How can a small protein grip a surface where oily side chains lie among acidic ones and stretches of loop? Covering the oily parts is favorable, but any charge or backbone group covered with them loses its water and needs a new partner. That is the problem at this site on a SUKH-4 immunity protein from Streptomyces, shown here as what may be a single domain.

Target: MIAPVTAELLRGVFPAEQIARTPLDRQSAILGHTASRAFLADIGIPVAEGVLFEIRDDLADGLTPLLSHRPAADFSEYEGAPADFGHWIHLGKAVYSDIALDGTTGIVYDINDEVRAIQPMHTDLSSMVYGMWLLEKRRADYAPQGLNEMLPVEETERIADEIQAELSGIDPLPFAGPGWWEGVVADIAGGMW

The binder is a nanobody, numbered sequentially along its chain rather than by an antibody scheme.

Starting design: QVQLQESGGGLVQPGGSLRLSCAASGDISRFYAMGWYRQSPGKQRELVATIRSGGATNHVYSVKGRFTISRENAKNAWYLQMNSLKPEDTGVYYCHAKKGFWDGSWGQGTQVTVSS

Predicted starting complex, target first:
């Protein structure tokens, strides 16, 4: 795990009931990546609004194989599709994307239906959860209090740059090319997150 | 899924005006932020202006005093009035909207060309 995420770190910004864990005895053998198994059991994933994407509501009950959610044939013409989805786990969704964990490598992927591409998004779960933590930690700095407020563009642009720099310093994948995180920081810079 | 469609682009002389429109498939009074971005050839997409559902606006410095973002909830649309256009305003203009944290949508873009 490449990011310094602990259960105490997360509880500093998320209530305990907003952190979903999958106990080891409920984890499918399709997740073979040992560090990911430990992370899901011991640390978990924030499920609060605004944390990147909508996390599955059944994560505490077990792991959903990606192929139980969608057949492999859906991705036959997608850029970047792997040869085998047999170890892939569905983590959640957004408007145009499914977010999945490769249970062999521990890499988190964005499966994007709008551009028909499958792209690495995070090196591992610790990187993804660090990003969620960072967004929540900084929320008062970049998010207006009400729908009638707008922060100065110079300030929201600076905060977006700081978030990108901090996450890129830990994991090269989130900003390696056009992708999910590019959209997140563009929205923060524009006052739209 | 919210669908956004831009219109109002075209070719215009320097000093001219255009009004861009973004039509949404949903009730924009429920969106909490709406905006306009642009992409010039060989450059990254950049912010132009944003408006919150409560009415607060921001415009980037390069367009202040020349461009005005507005919205019309009854028509499920928002607009970019572009005055005193310059050749450096040339690019593809995209509307963008957020209904919720994960419900961000982009339009397909409309070309604006400022040239004599």
């Amino acid at each position: 795990m490449i990011a310094p995420v602990t259960a105490e770190l997360l509880r500093g910004v998320f209530p305990a009931e907003q952190i979903a864990r999958t106990p080891l005895d409920r984890q499918s053998a399709i997740l073979g990546h040992t560090a990911s198994r430990a992370f899901l059991a011991d640390i978990g994933i924030p499920v609060a609004e605004g944390v990147l994407f909508e996390i599955r509501d059944d994560l505490a009950d077990g792991l959903t194989p990606l192929l139980s959610h969608r057949p492999a044939a859906d991705f036959s013409e997608y850029e970047g599709a792997p040869a085998d989805f047999g170890h892939w786990i569905h983590l959640g969704k957004a408007v145009y994307s499914d977010i999945a964990l490769d249970g062999t490598t521990g890499i988190v992927y964005d499966i994007n239906d709008e551009v028909r591409a499958i792209q690495p998004m995070h090196t591992d779960l610790s990187s993804m959860v660090y990003g969620m933590w960072l967004l929540e930690k900084r929320r008062a700095d970049y998010a207006p209090q009400g729908l009638n407020e707008m922060l100065p563009v110079e300030e929201t642009e600076r905060i977006a740059d700081e978030i990108q720099a901090e996450l890129s310093g830990i994991d090269p994948l989130p900003f390696a090319g056009p992708g999910w995180w590019e959209g997140v920081v563009a929205d923060i810079a524009g006052g739209m997150w | 899924q919210v669908q956004l469609q831009e219109s109002g682009g075209g070719l215009v002389q320097p000093g001219g005006s255009l009004r861009l429109s973004c039509a949404a498939s949903g009730d924009i009074s429920r969106f909490y932020a709406m905006g306009w971005y642009r992409q010039s050839p060989g450059k990254q997409r950049e912010l132009v202006a944003t408006i919150r559902s409560g009415g607060a606006t921001n415009h980037v410095y390069s367009v202040k005093g020349r461009f005005t973002i507005s919205r019309e909830n009854a028509k499920n649309a928002w607009y970019l009035q572009m005055n005193s256009l310059k050749p450096e305003d040339t690019g593809v203009y995209y509307c963008h909207a957020k209904k919720g944290f994960w419900d961000g949508s982009w339009g397909q873009g409309t070309q604006v060309t400022v040239s004599s």

All structures and effects on binding come from modeling, and none has been checked by experiment. Mutations are always in the binder. Each variant is built on and compared with the current lead, initially the starting design, which has no reliable modeled placement on the target.

Q: What does G54D do in CDR2?

A: It is predicted to be deleterious. A flexible glycine becomes an acid, but neither design docks convincingly, so contacts cannot explain the difference.

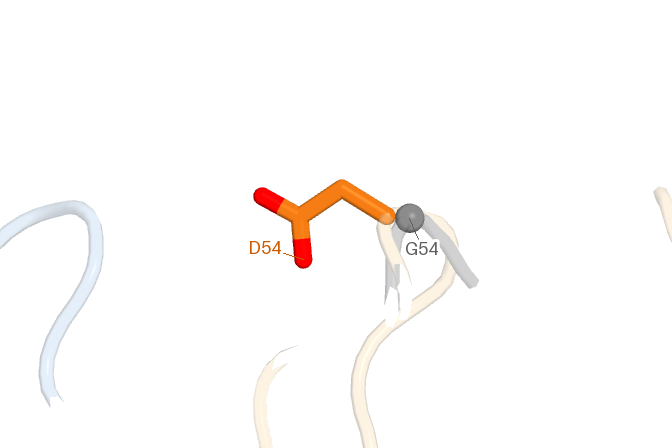
G54D is shown with no target residue near enough to draw; close-ups color old side chains gray, new ones orange and target residues blue. Dashes in these pictures mark polar contacts in a single prediction; the discussion ignores those that don't recur across predictions.

Q: What about Y32N+D103K, in CDR1 and CDR3?

A: The predicted effect is negative. The variant loses an aromatic ring and reverses a charge, still without a dependable interface to interpret.

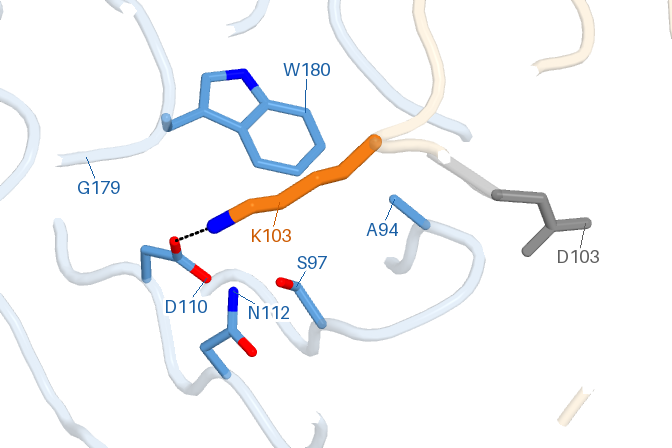
D103K is shown with target residues including D110, N112 and W180.

Q: How does T57R fare in CDR2?

A: This mutation is predicted to be deleterious. The long, positive side chain leaves the placement uncertain, and the cause of the decline is unclear.

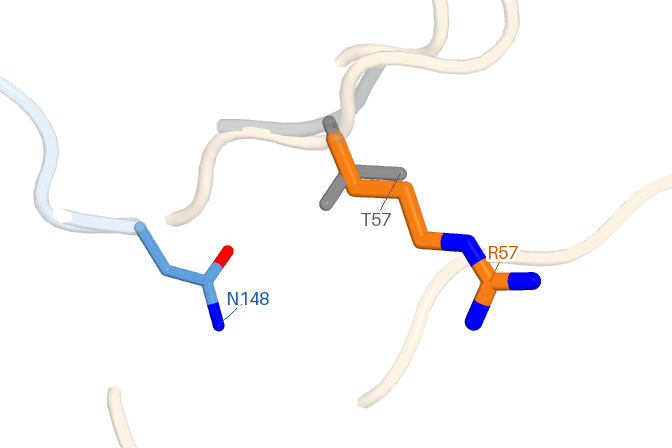
T57R is shown with target N148.

Q: What follows from Y32W+F101M, in CDR1 and CDR3?

A: The pair has a negative predicted effect. Enlarging one ring and replacing another with a flexible chain yields no trustworthy contacts. The starting design remains the current lead.

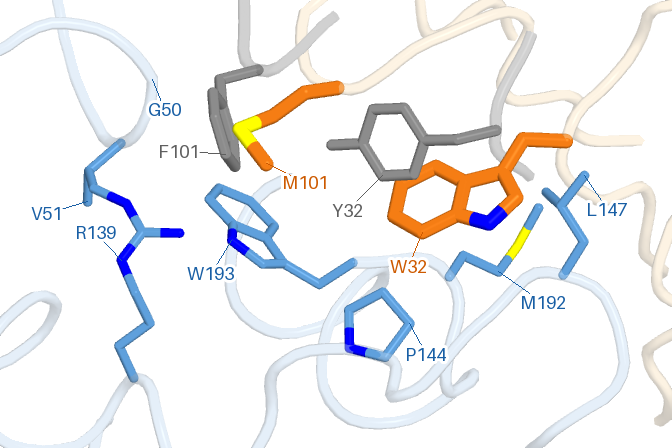
F101M and Y32W are shown with target residues including V51, R139 and W193.

Q: What does Y32N+T50V+N58R do?

A: It is predicted to be beneficial, and a confident interface appears. In CDR1, N32 rests against target W193. In CDR2, V50 replaces a hydroxyl with a methyl group, suiting its neighbors, target M150 and M192. R58 lies along target M150 and V153 and hydrogen bonds to target T156 and the backbone of L151 and G190. Arginine's greasy stem and polar tip plausibly suit this mixed patch, though no mutation can be credited alone. All three enter the current lead.

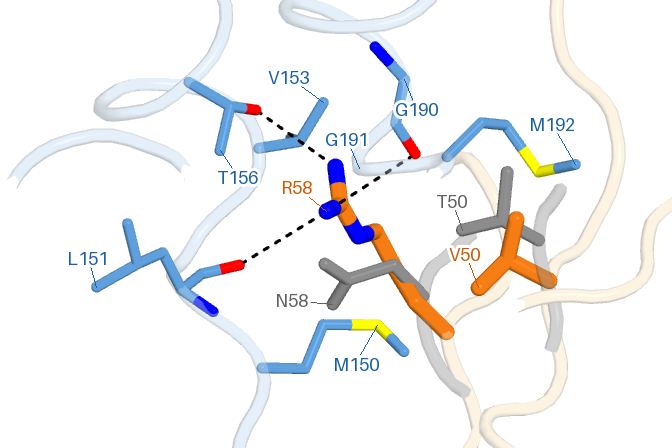
N58R and T50V are shown with target residues including M150, L151, T156 and M192.

Q: How does N32M+F101L compare?

A: The predicted effect is strongly negative. Binder N32 contacted target W193, while F101 nestled among target L135, Y142, V184, I188 and W193. The variant no longer docks reliably. Leucine may fill that space less well than a ring, but methionine could also be responsible.

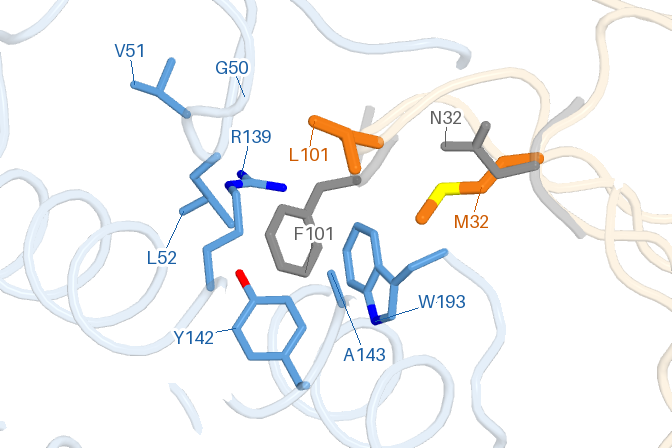
F101L and N32M are shown with target residues including Y142 and W193.

Q: What does D103K do on this background?

A: It is predicted to be highly beneficial. Binder D103 only grazed target V95, whereas K103 packs against target E49. Replacing an acid with a base probably suits this acidic neighborhood, although no salt bridge is modeled.

The interface also shifts. Framework Q44 gains a hydrogen bond to the backbone of target G179, and the R45 backbone gains one to target E114. Binder G54, F101 and W102 lose contacts with target L147, I188 and F53, respectively. D103K joins the current lead. Its earlier showing alongside Y32N suggests that it depends on the CDR2 mutations.

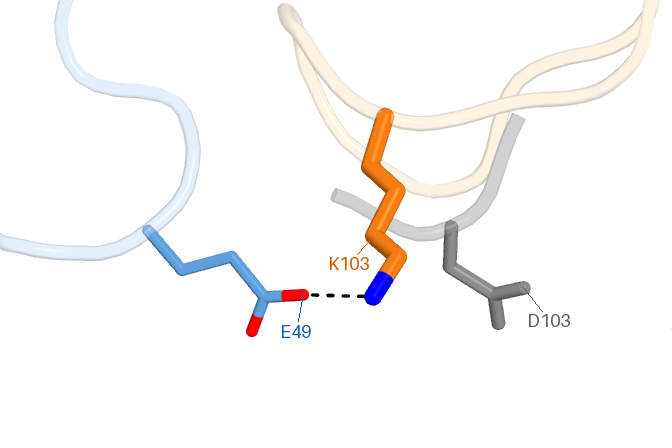
D103K is shown with target E49.

Q: What happens with V50I+R52W+G100R?

A: The combination is predicted to be strongly deleterious, and the placement becomes uncertain. Binder V50 sat against target M150, G191 and M192, and G100 brushed target W193. R52 hydrogen bonded to the target backbone at L147, G191 and W193. Tryptophan cannot reproduce that network, a plausible cause among three simultaneous changes.

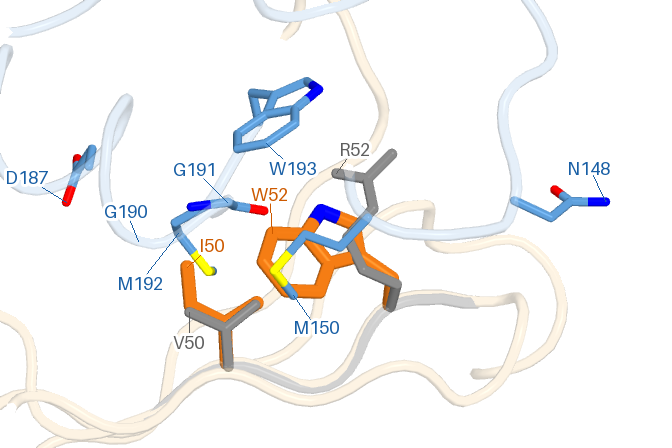
R52W and V50I are shown with target residues including M150, G191 and W193.

Q: And A33V+R58Y+G100S?

A: Its predicted effect is strongly negative, with no dependable docking. Tyrosine lacks the multiple donors that bonded R58 to target T156 and the backbone of L151 and A189. Added bulk may also matter, since CDR1's A33 lay against target M192 and G100 beside target W193.

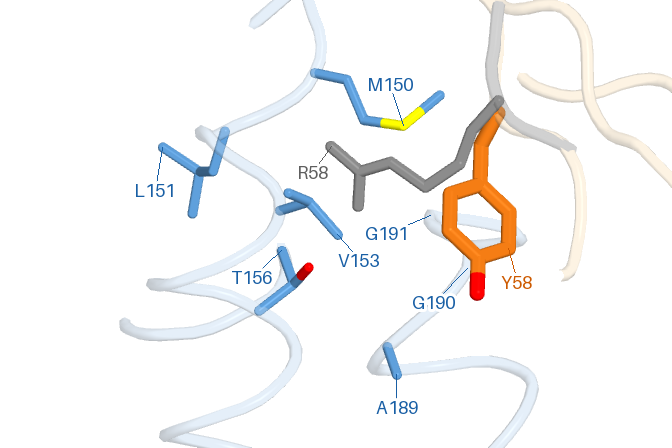
R58Y is shown with target residues including L151, T156 and A189.

Q: How does G35S+R58D+K103R fare?

A: These mutations are predicted to be highly deleterious together, leaving no credible interface. Aspartate is short and cannot donate R58's hydrogen bonds. The variant also alters binder G35, which skimmed target M192, and K103, which met target E49, so the cause remains open.

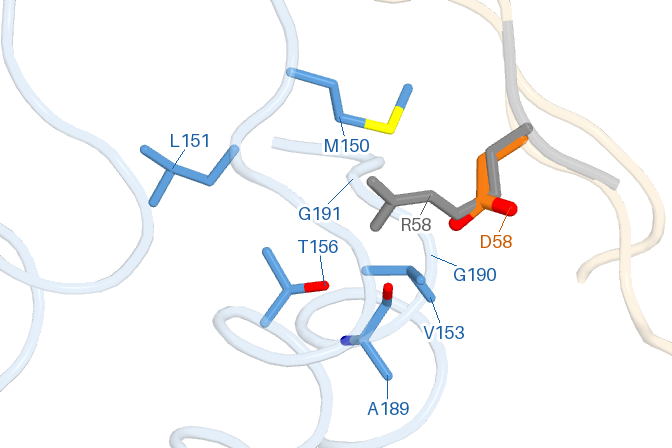
R58D is shown with target residues including M150, L151 and T156.

Q: What is the effect of A56I+K98V?

A: The prediction is strongly negative, although the variant still docks. In CDR2, I56 contacts target E149 as alanine did. In CDR3, V98 packs against target M192 and W193 but gives up lysine's salt bridge to target D187 and hydrogen bond to the M192 backbone. The bond from binder R45 to target E114 also disappears. Oily contact seems a poor substitute for these polar partnerships.

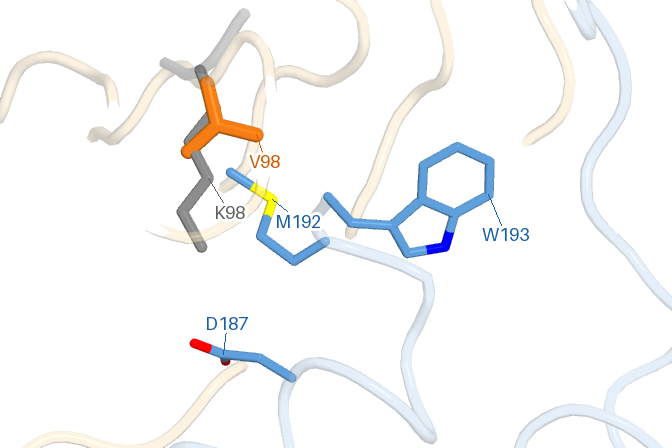
K98V is shown with target D187, M192 and W193.

Q: What does G55Y+R58N do in CDR2?

A: It is predicted to be very deleterious, and confident docking is lost. Asparagine probably cannot span R58's reach to target L151, T156 and A189. Tyrosine also adds a ring where G55 lightly touched target N148.

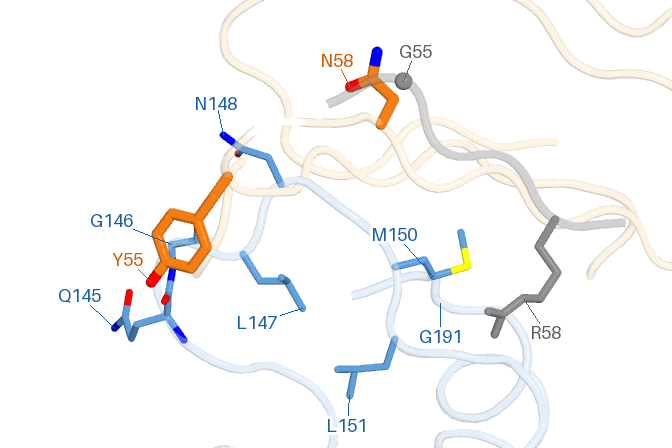
R58N and G55Y are shown with target residues including N148, M150 and L151.

Q: What about R52T+G54S in the same loop?

A: A large negative effect is predicted, with no settled placement. Threonine is likely too short for R52's bonds to the target backbone. Serine may also disturb the backbone-to-backbone hydrogen bond between binder G54 and target N148.

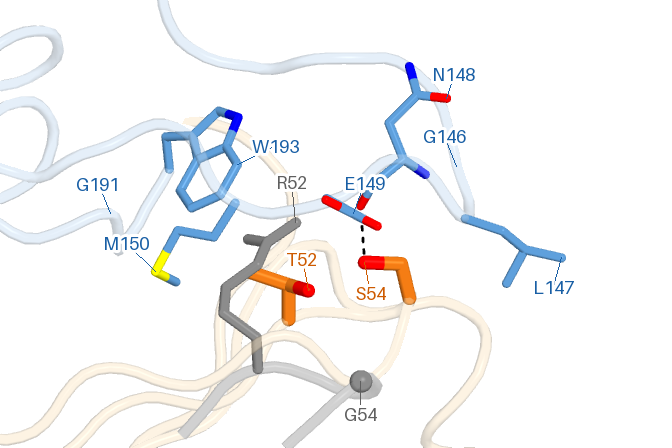
R52T and G54S are shown with target residues including L147, N148 and G191.

Q: How does G35Q+F101Y compare?

A: The pair is predicted to be strongly deleterious, and its interface is unresolved. Glutamine may crowd target M192, which G35 just reached. Tyrosine adds a hydroxyl to the ring that rested on target W193. Their effects cannot be separated.

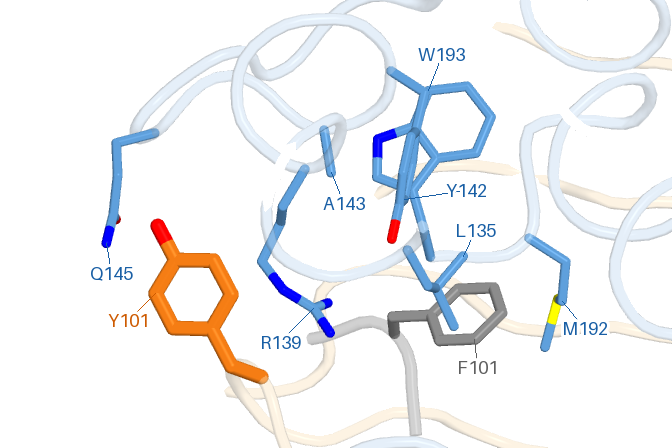
F101Y is shown with target residues including Y142, M192 and W193.

Q: What comes of V50I+G100S?

A: The predicted effect is strongly negative, though the variant stays docked. I50 keeps valine's contacts with target M150, G191 and M192, while S100 loses glycine's faint contact with target W193. Binder K98 loses its bond to the target M192 backbone, and K103 leaves target E49. Small additions of bulk may have displaced CDR3.

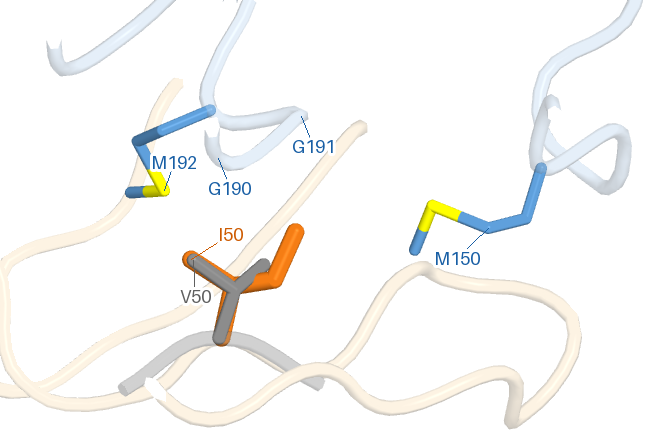
V50I is shown with target M150, G190, G191 and M192.

Q: What does K99R+G100D do in CDR3?

A: It is predicted to be beneficial. Neither residue at binder position 99 contacts the target steadily, and D100 grazes target G50 where glycine grazed W193. Elsewhere, binder W102 trades target E49 for the hydrophobic V51 and L52, and Q44 gains target Y96. The benefit may therefore be indirect, through a reseated loop. Both mutations enter the current lead.

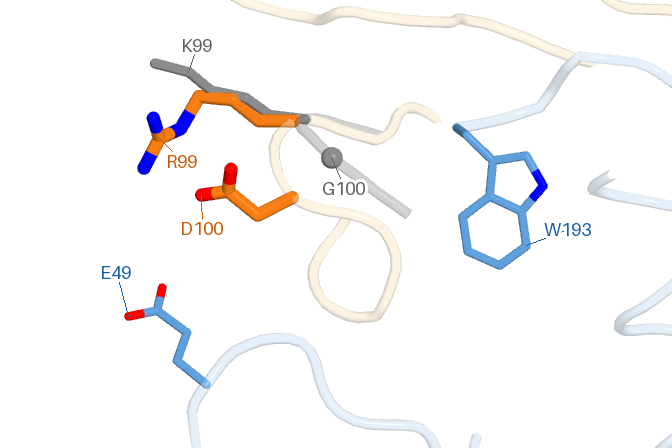
G100D and K99R are shown with target E49 and W193.

Q: What does G54Y do?

A: This single mutation is predicted to be highly deleterious. Binder G54 bonded backbone to backbone with target N148, and with tyrosine no reliable placement remains. Aspartate and serine also appeared in poorer variants, suggesting that this position needs glycine's small size or flexibility.

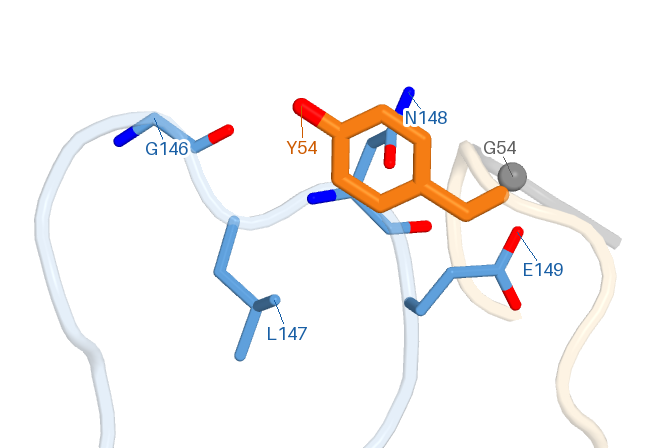
G54Y is shown with target G146, L147, N148 and E149.

Q: How does N32Y+R58N fare?

A: Restoring these starting residues has a strongly negative predicted effect, and docking becomes uncertain. N32 only brushed target W193, whereas R58 combined packing with hydrogen bonds. Losing arginine is the likelier cause, consistent with every replacement tried, though it was never changed alone.

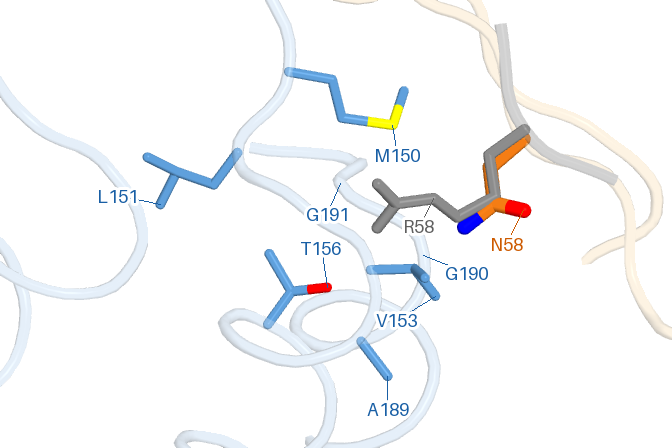
R58N is shown with target residues including L151, V153, T156 and A189.

The best design carries Y32N+T50V+N58R+K99R+G100D+D103K. It has a confidently modeled interface and is predicted to be a large improvement on the start.

Final design: QVQLQESGGGLVQPGGSLRLSCAASGDISRFNAMGWYRQSPGKQRELVAVIRSGGATRHVYSVKGRFTISRENAKNAWYLQMNSLKPEDTGVYYCHAKRDFWKGSWGQGTQVTVSS

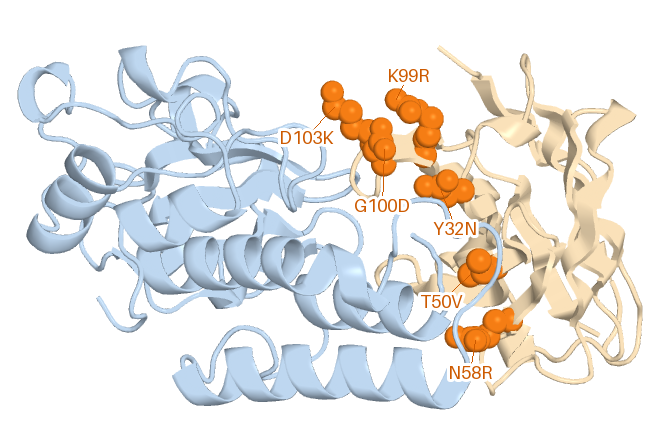
The final complex shows the target in pale blue, the binder in pale orange and side chains that differ from the start as orange spheres.

For this target, the predictions favor long hydrogen bond donors around a closely fitted hydrophobic center. Binder R52 and R58 reach the target backbone at L147, E149, L151, A189, G191 and W193, while G54 pairs with the backbone of target N148. Compact A33 and V50 cover target M192. Aromatic F101 meets target W193, and W102 lies against target V51, L52, L135 and V184.

The target's acids favor positive or polar partners: binder K98 and Y37 at D187, framework R45 at E114, and K103 beside E49. The predictions argue against a bulky residue at binder position 54 and an acid at 103. Less certainly, because these mutations came in groups, they discourage replacing R52, R58, K98 or F101, or enlarging positions 33, 35 and 50.